# Designing a minibinder against a MaoC-like domain

The target is a MaoC-like domain-containing protein from Bacteroidota.

Target sequence: MNTIQRPKIDDVFTFDFTFTEEEIQLYAKISGDCNPIHVSESYSKDTIFGRCIVHGYYSISIFSKVYGTLLYPEEHILISQNAKYLKPIFTGIEYTSIFTVKEIHPDKNRVLYKNEIFQKETGELKVTGEALLMNRKHYSW

Starting binder sequence: QNDESEEERERQLQKLQRELVKLFKQIRKLNNQIEIYEAAAKHAKDSDGRAAAEKKIKRLREQLKKLKAEMREIEAKIDRLQQ

Computed backbone of the complex, before any changes:
């Protein structure tokens, strides 16, 4: 094996996505979070949001998809994740997630990523956070 | 040979992705500025102040359109590089 790709500080990965109404209904059932703010349009139209909002925990599930399937996925282990939910996320709207390498800790096989979700059309920041990932294959120098 | 070609492709991809993020941040900044001038136009004390704010909004929206077109070009380059 001649080369194993390894991250560098300030490396960036992006992933575009949209949430569907079907996904939110399924997540509500699986999680048990059936709060009408997420699943009832008649209830939600009278709130400050004016429509149903995606569950905060489900909105960051995009980070799990990226780390588990796209960005160094072999042996990728999530150690910790934080998040600030700055603005609501809706179904049917296109978003961009951005992943930036902030810290590299080769002695512990770990990388700290900054995770952000933006509305693609406007650039409005919706969610921000950090995640610490371990990967014994790609994060060992 | 293949390792060197793959490293060059990775460097080019990172360059394009950084440019994409830079353009995206500029779009965010322009939209924030548009909000400021929209508020200024709404609360203008006379028609001259309102017209000045609206002229600025028009210029900013034109810049926004150009940035979005540039962003789509970068996305196309990224797609070609990955396939």
């Amino acid at each position: 094996m001649n080369t194993i790709q390894r991250p560098k500080i300030d490396d960036v990965f992006t992933f575009d996505f949209t949430f569907t109404e079907e996904e939110i209904q399924l997540y509500a059932k699986i999680s048990g979070d059936c709060n009408p703010i997420h699943v009832s349009e008649s209830y939600s139209k009278d709130t400050i949001f004016g429509r149903c909002i995606v569950h905060g925990y489900y909105s960051i599930s995009i980070f799990s998809k990226v780390y588990g399937t796209l960005l160094y996925p072999e042996e990728h282990i999530l150690i910790s994740q934080n998040a600030k939910y700055l603005k609501p996320i809706f179904t049917g709207i296109e978003y961009t997630s951005i992943f930036t390498v902030k810290e590299i800790h080769p002695d512990k096989n770990r990388v700290l990523y900054k995770n952000e979700i933006f509305q693609k059309e406007t650039g409005e920041l919706k969610v921000t956070g950090e995640a610490l990932l371990m990967n014994r294959k790609h994060y060992s120098w | 040979q293949n390792d060197e070609s793959e490293e060059e492709r990775e460097r080019q991809l990172q360059k394009l992705q950084r440019e994409l993020v830079k353009l995206f941040k500029q779009i965010r900044k322009l939209n924030n500025q548009i909000e400021i001038y929209e508020a200024a136009a709404k609360h203008a004390k006379d028609s001259d102040g309102r017209a000045a704010a609206e002229k600025k909004i028009k210029r900013l929206r034109e810049q926004l359109k150009k940035l979005k077109a540039e962003m789509r070009e970068i996305e196309a380059k990224i797609d070609r590089l990955q396939q």

All structures and outcomes here are computed predictions, not experimental measurements.

## The face near target Phe118 and Lys120

Step 1. What happens when the starting binder's Phe24 changes to Leu in helix 1, and Glu75 to Asn in helix 2?

Result: The pair is predicted to be neutral and is not kept. Phe24 rests against target Phe118, Lys120 and Gly123, whereas the smaller Leu meets Thr96. Asn75 gives up a salt bridge to target Lys120 but also removes a negative charge near Asp16, so loss and relief may offset each other.

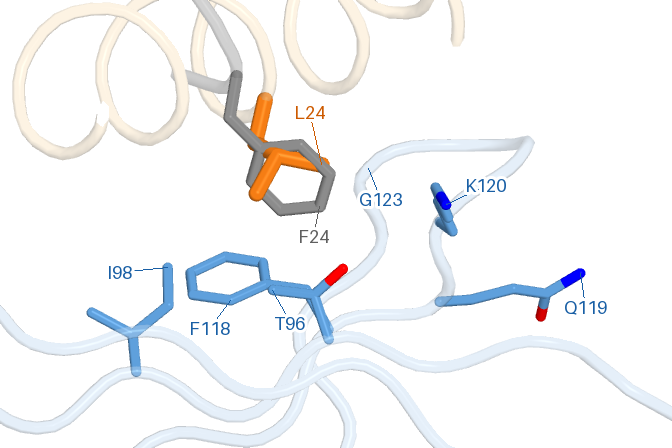
Phe24 to Leu near target Thr96, Phe118 and Lys120, with the old side chain gray, the new one orange and target residues blue. Only one of the repeated predictions is pictured each time, with dashes for its possible hydrogen bonds; the description keeps to bonds found in a majority of the models.

Step 2. How does the binder fare with Phe24 to Thr alone?

Result: Computed binding stays about level, and Phe stays. Of the ring's partners, Thr retains only target Phe118, while binder Arg18 and Val21 gain contact with target Val12, perhaps compensating.

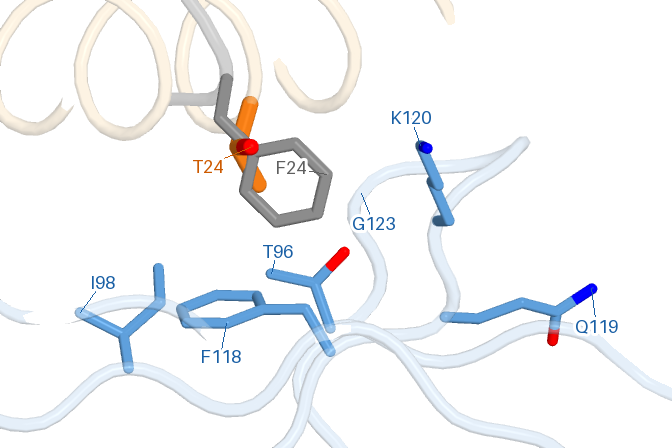
Phe24 to Thr near target Phe118, Lys120 and Gly123.

Step 3. What about Phe24 to Asn, Met71 to Ser and Glu75 to Tyr together?

Result: The trio is predicted to destabilize the complex severely and is dropped. No reliable bound arrangement emerges, so new contacts cannot be read. All three original residues meet target Lys120, and changing them at once may remove too much support there.

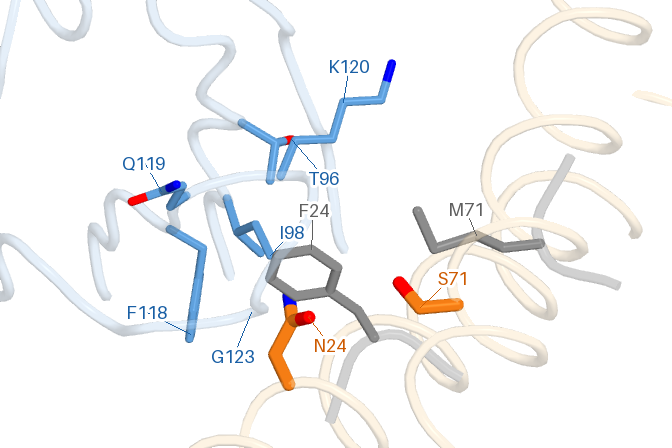
Phe24 to Asn and Met71 to Ser near target Phe118 and Lys120.

## The binder's N-terminus and the edges of the site

Step 4. Does Glu7 to Gln, early in helix 1, matter?

Result: It is predicted to be neutral and is not adopted. Glu7 only grazes target Thr3, and Gln finds no lasting partner, so the charge here seems unimportant.

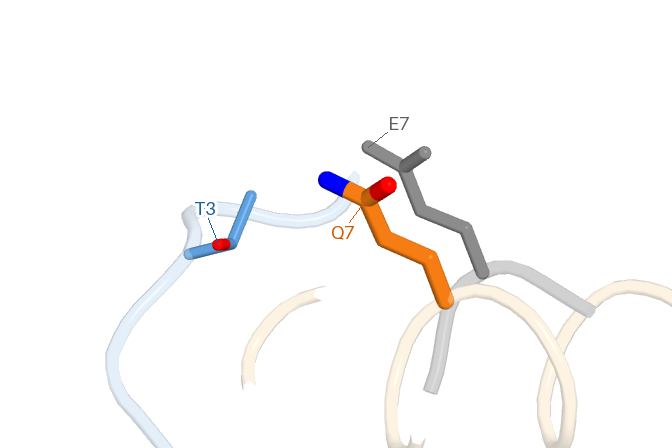
Glu7 to Gln near target Thr3.

Step 5. And Asp3 to Gly, closer still to the binder's tip?

Result: The modelled interface is essentially unchanged, so Asp remains. Removing the side chain forfeits only a faint touch on target Asn2 and Thr3.

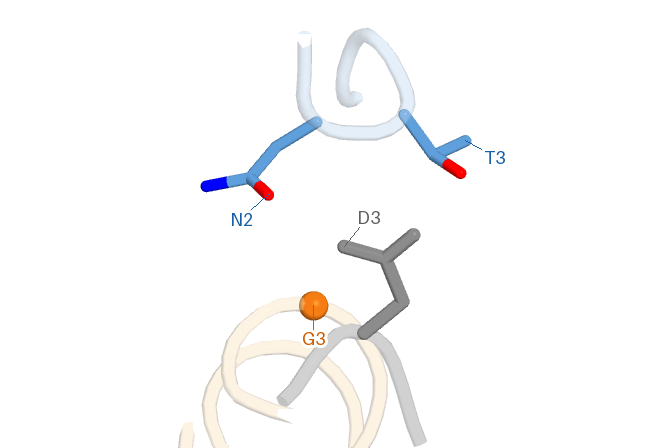
Asp3 to Gly near target Asn2 and Thr3.

Step 6. What follows from Glu6 to Asp and Gln17 to Arg in helix 1, with Lys68 to Arg in helix 2?

Result: The modelled interface improves, and this becomes the best design so far. Gln17 only skims the target strand, whereas the longer Arg lies against Val12 and Phe13. Asp6 loses a hydrogen bond to target Gln5. Arg68 keeps the hydrogen bond to the backbone of target Glu121, though not the salt bridge. Arg17 is a plausible source of the gain, but this step does not isolate it.

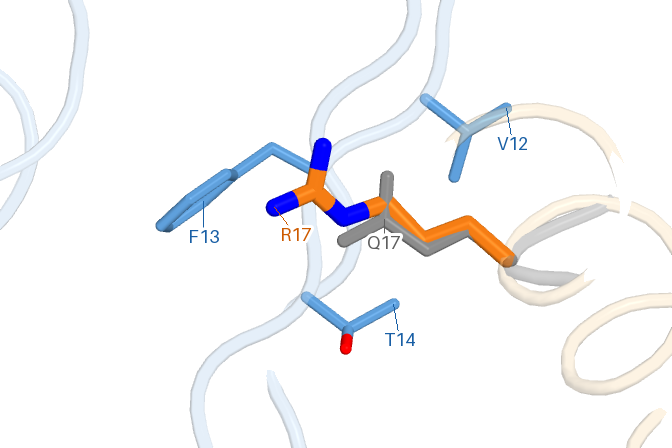
Gln17 to Arg beside target Val12, Phe13 and Thr14.

## The target loop from Lys120 to Leu125

Step 7. How do Glu10 to Gln and Ile27 to Lys, both in helix 1, compare?

Result: The variant scores about level with the best design so far and is set aside. Ile27 leans on target Thr122, while Lys instead contacts Glu121 and hydrogen-bonds to the Lys120 backbone. Gln10 settles against target Gln5. Trading a nonpolar contact for polar ones appears to be an even exchange.

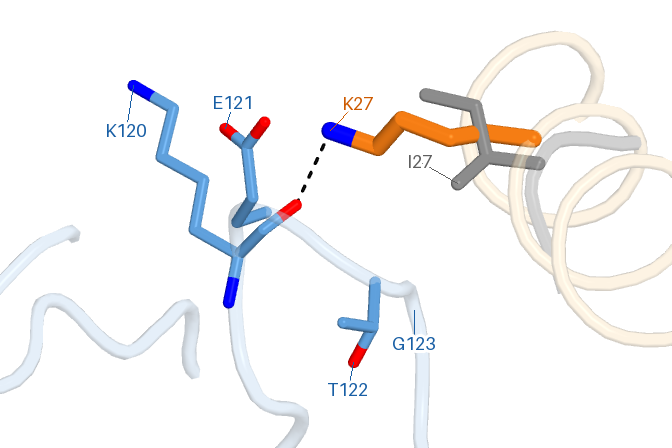
Ile27 to Lys beside target Lys120, Glu121 and Thr122.

Step 8. What is the effect of Glu10 to Asp with Arg28 to Tyr, also in helix 1?

Result: Computed binding goes down, and neither replacement is kept. Asp10 gains a hydrogen bond to target Gln5, and Tyr28 adds Glu124 to the Gly123 contact that Arg makes. These contacts do not explain the decline.

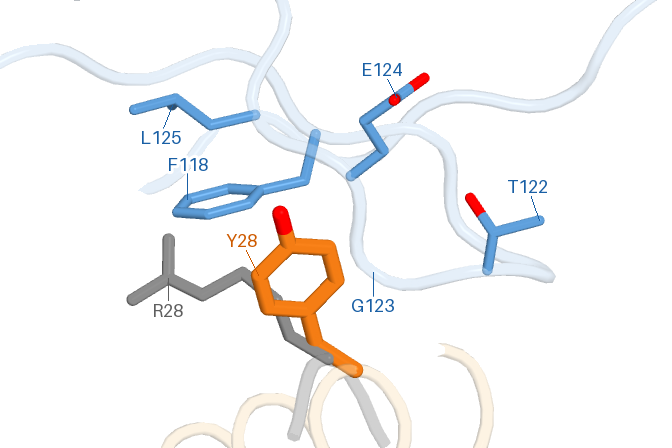
Arg28 to Tyr near target Gly123, Glu124 and Leu125.

Step 9. What does Asn31 to Tyr do, one helical turn further along?

Result: It is predicted to stabilize the complex and is carried forward. Asn hydrogen-bonds to the backbone of target Thr122. Tyr instead rests against Thr122 and hydrogen-bonds to Glu121. A broad ring with a polar tip probably suits a loop offering both a surface to cover and an acidic partner.

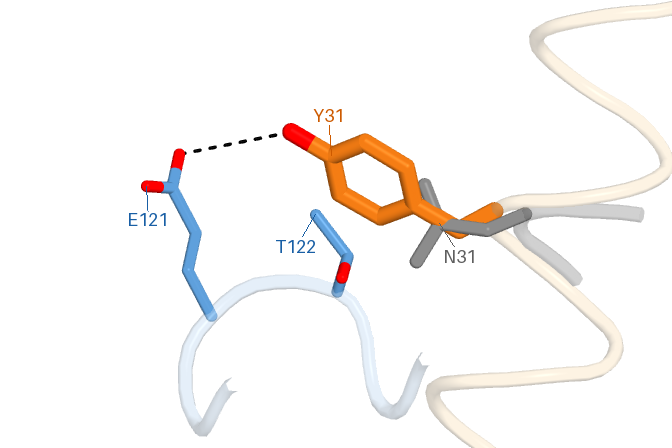
Asn31 to Tyr beside target Glu121 and Thr122.

Step 10. How does Met71 to Arg in helix 2 turn out?

Result: The replacement is predicted to be deleterious, so Met stays. Met71 has no persistent target contact in this design, while Arg reaches target Lys120 and hydrogen-bonds to its backbone. However, binder Val21 loses target Val12, and binder Phe24 loses target Ile98. Those nonpolar contacts may be worth more than the new bond.

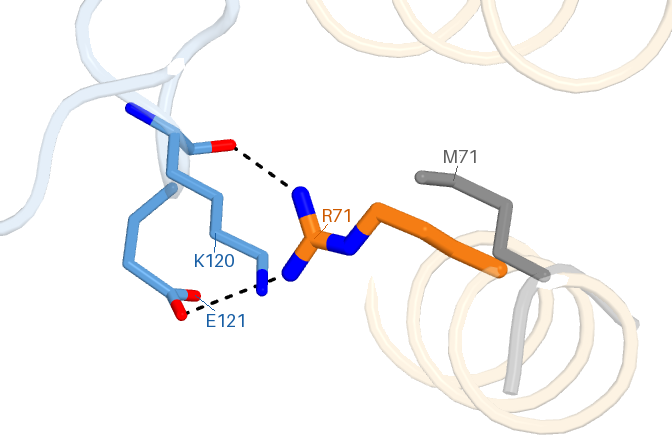
Met71 to Arg near target Lys120 and Glu121.

Step 11. What comes of pairing Ile27 to Met with Arg28 to Asn in helix 1?

Result: Computed binding goes up, and both join the best design so far. The flexible Met spans target Thr122 and Gly123, where Ile meets only Thr122. Arg28 lies against target Gly123, whereas Asn hydrogen-bonds to the Leu125 backbone. Binder Arg17 also gains a hydrogen bond to the target Val12 backbone, and binder Tyr31 reaches target Glu124. The pair may seat the helix better, though their shares cannot be separated.

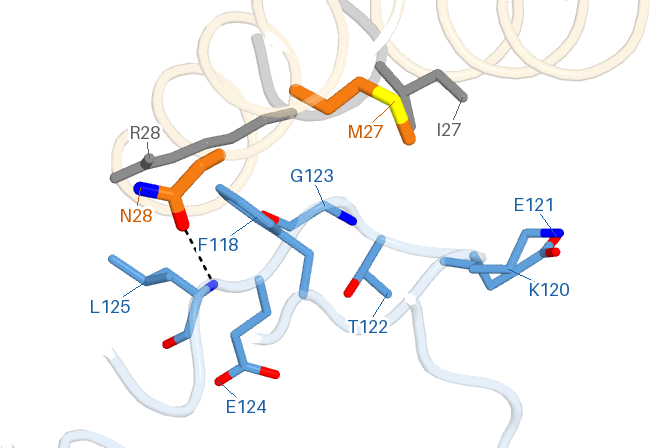
Arg28 to Asn and Ile27 to Met beside target Thr122, Gly123 and Leu125.

Step 12. What if Tyr31 to Phe accompanies Glu35 to Asp, further along helix 1?

Result: The modelled interface deteriorates sharply, and the pair is discarded. Phe preserves Tyr's contacts with target Thr122 and Glu124 but lacks its hydroxyl. The shorter Asp35 loses Glu's salt bridge to target Lys87, along with its like-charge approach to Glu124. The lost bridge is a likely cause, although the hydroxyl may matter too.

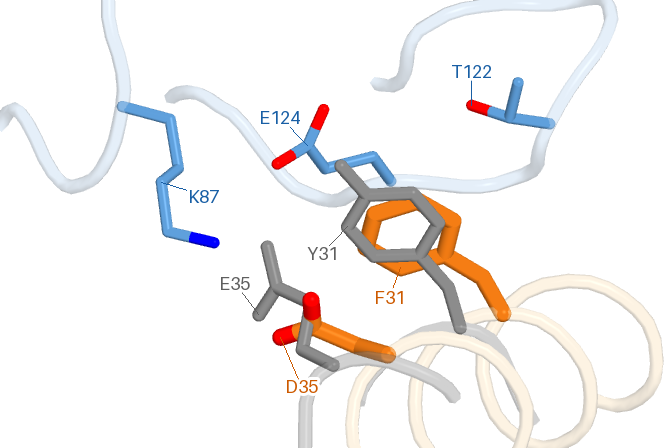
Tyr31 to Phe and Glu35 to Asp near target Lys87, Thr122 and Glu124.

## Along helix 1 and across to helix 2

Step 13. Does Gln26 to Lys, midway along helix 1, change anything?

Result: It is predicted to be neutral and is left out. Neither side chain holds a contact with the target, which probably explains why the added charge has little effect.

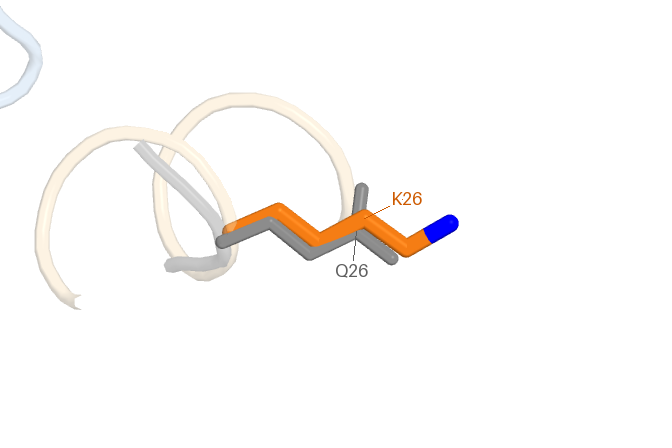
Gln26 to Lys, with no target residue close enough to be drawn.

Step 14. How does the binder respond to Arg17 to Asn?

Result: This variant scores below the best design so far, so Arg remains. Asn keeps the contact and backbone hydrogen bond with target Val12 but no longer reaches Phe13. Binder Arg72 also loses a salt bridge to target Glu121. Together with step 6, this suggests that reach matters at position 17.

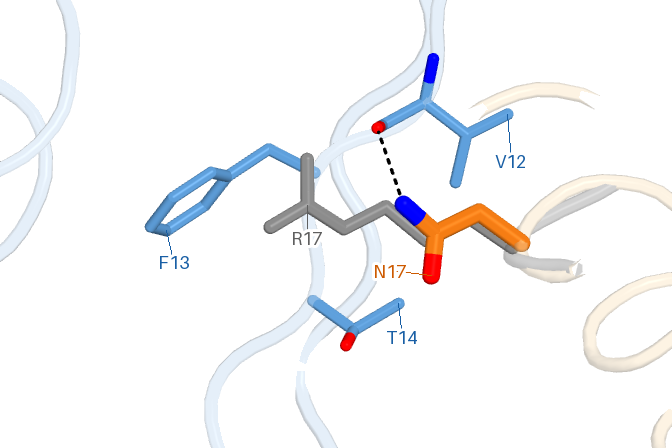
Arg17 to Asn beside target Val12, Phe13 and Thr14.

Step 15. What does Met71 to Arg do in a binder that now carries Met27 and Asn28?

Result: Here it is predicted to be beneficial and is carried forward. Met and Arg both lie against target Lys120. Arg brings a like charge close to it, and binder Arg72 loses its salt bridge to target Glu121, so the contacts do not explain the gain. The nonpolar losses of step 10 do not recur, however, and the opposite outcomes suggest that this replacement depends on its surroundings.

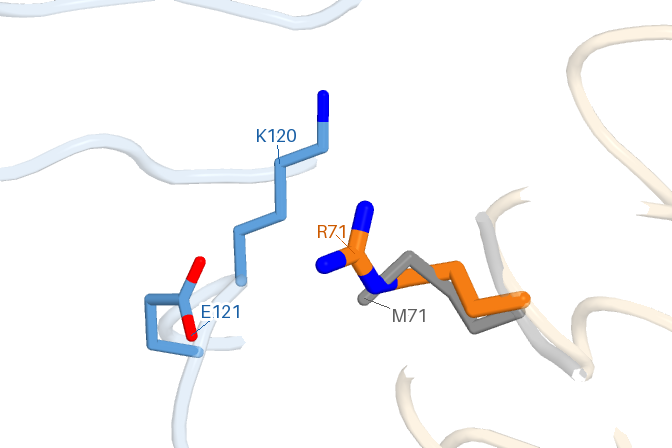
Met71 to Arg near target Lys120 and Glu121.

Step 16. What happens with Gln14 to Asn, Ile36 to Ala and Ala39 to Gly, all in helix 1?

Result: The combination is predicted to be strongly deleterious and is not kept. Asn14 retains the hydrogen bond to the target Val12 backbone and adds one to Asp11, but no longer nestles against Val12. Binder Arg17 loses its own bond to that backbone. Positions 36 and 39 have no stable target contact before or after, yet trimming Ile and introducing helix-weakening Gly could loosen the binder's fold. Either effect might contribute.

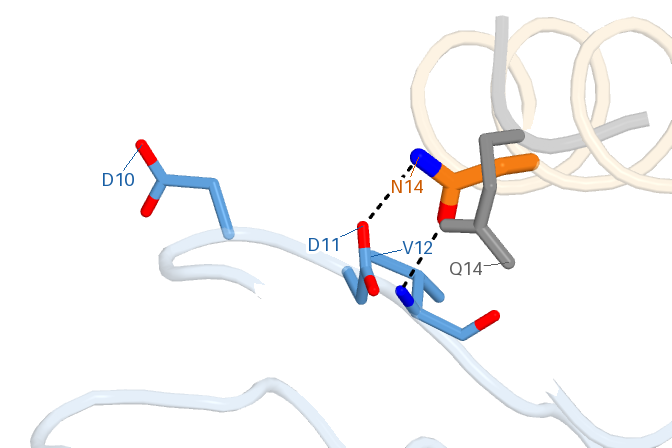
Gln14 to Asn beside target Asp10, Asp11 and Val12.

Step 17. How does Phe24 to Tyr compare?

Result: Computed binding hardly moves, and Phe is retained. Both rings lie against target Thr96, Phe118 and Lys120, and the added hydroxyl finds no hydrogen-bond partner on the target.

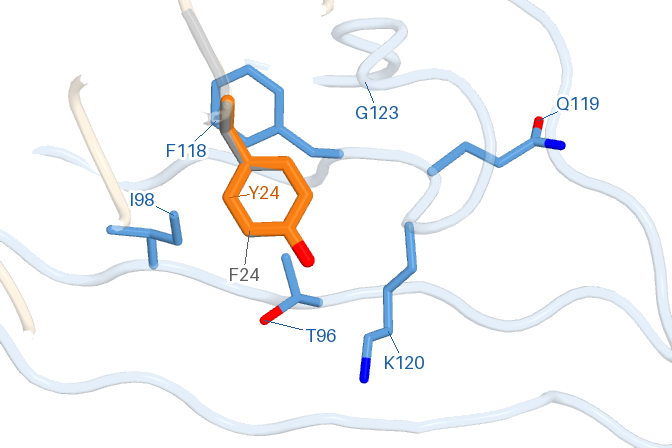
Phe24 to Tyr near target Thr96, Phe118 and Lys120.

## The whole interface

The best design overall is the one from step 15. It carries Glu6 to Asp, Gln17 to Arg, Ile27 to Met, Arg28 to Asn, Asn31 to Tyr, Lys68 to Arg and Met71 to Arg. It scores far above the start, and its interface is predicted with confidence.

Final binder sequence: QNDESDEERERQLQKLRRELVKLFKQMNKLYNQIEIYEAAAKHAKDSDGRAAAEKKIKRLREQLKKLRAERREIEAKIDRLQQ

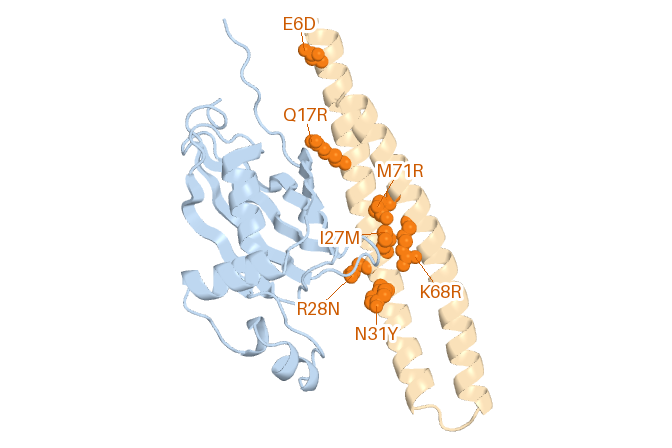
The whole final complex, with the target pale blue, the binder pale orange and side chains that differ from the start as orange spheres.

Along the target strand from Asp11 to Phe13, the predictions favor long polar side chains that cover the surface and hydrogen-bond to the Val12 backbone, as binder Gln14 and Arg17 do. Beside them, binder Val21 supplies nonpolar contact with target Val12 and Ile98. Binder position 24 is tolerant: Phe, Tyr and Thr fare alike.

At the target loop, the predictions favor binder Tyr31 over Thr122, and the pairing of flexible Met27 with a short, backbone-bonding Asn28. Binder Glu35 has the length to form a salt bridge with target Lys87. From helix 2, Arg68 pairs with target Glu121 and Glu75 with target Lys120, while Arg71 is favored only once Met27 and Asn28 are present.

The predictions argue against shortening binder Arg17, or changing positions 24, 71 and 75 around target Lys120 all at once. Asn14, Tyr28, Phe31, Asp35, Ala36 and Gly39 in the binder also call for caution, though each appears only within an unfavorable combination. Replacements at binder positions 3, 7 and 26, which have little or no target contact, are predicted to offer little.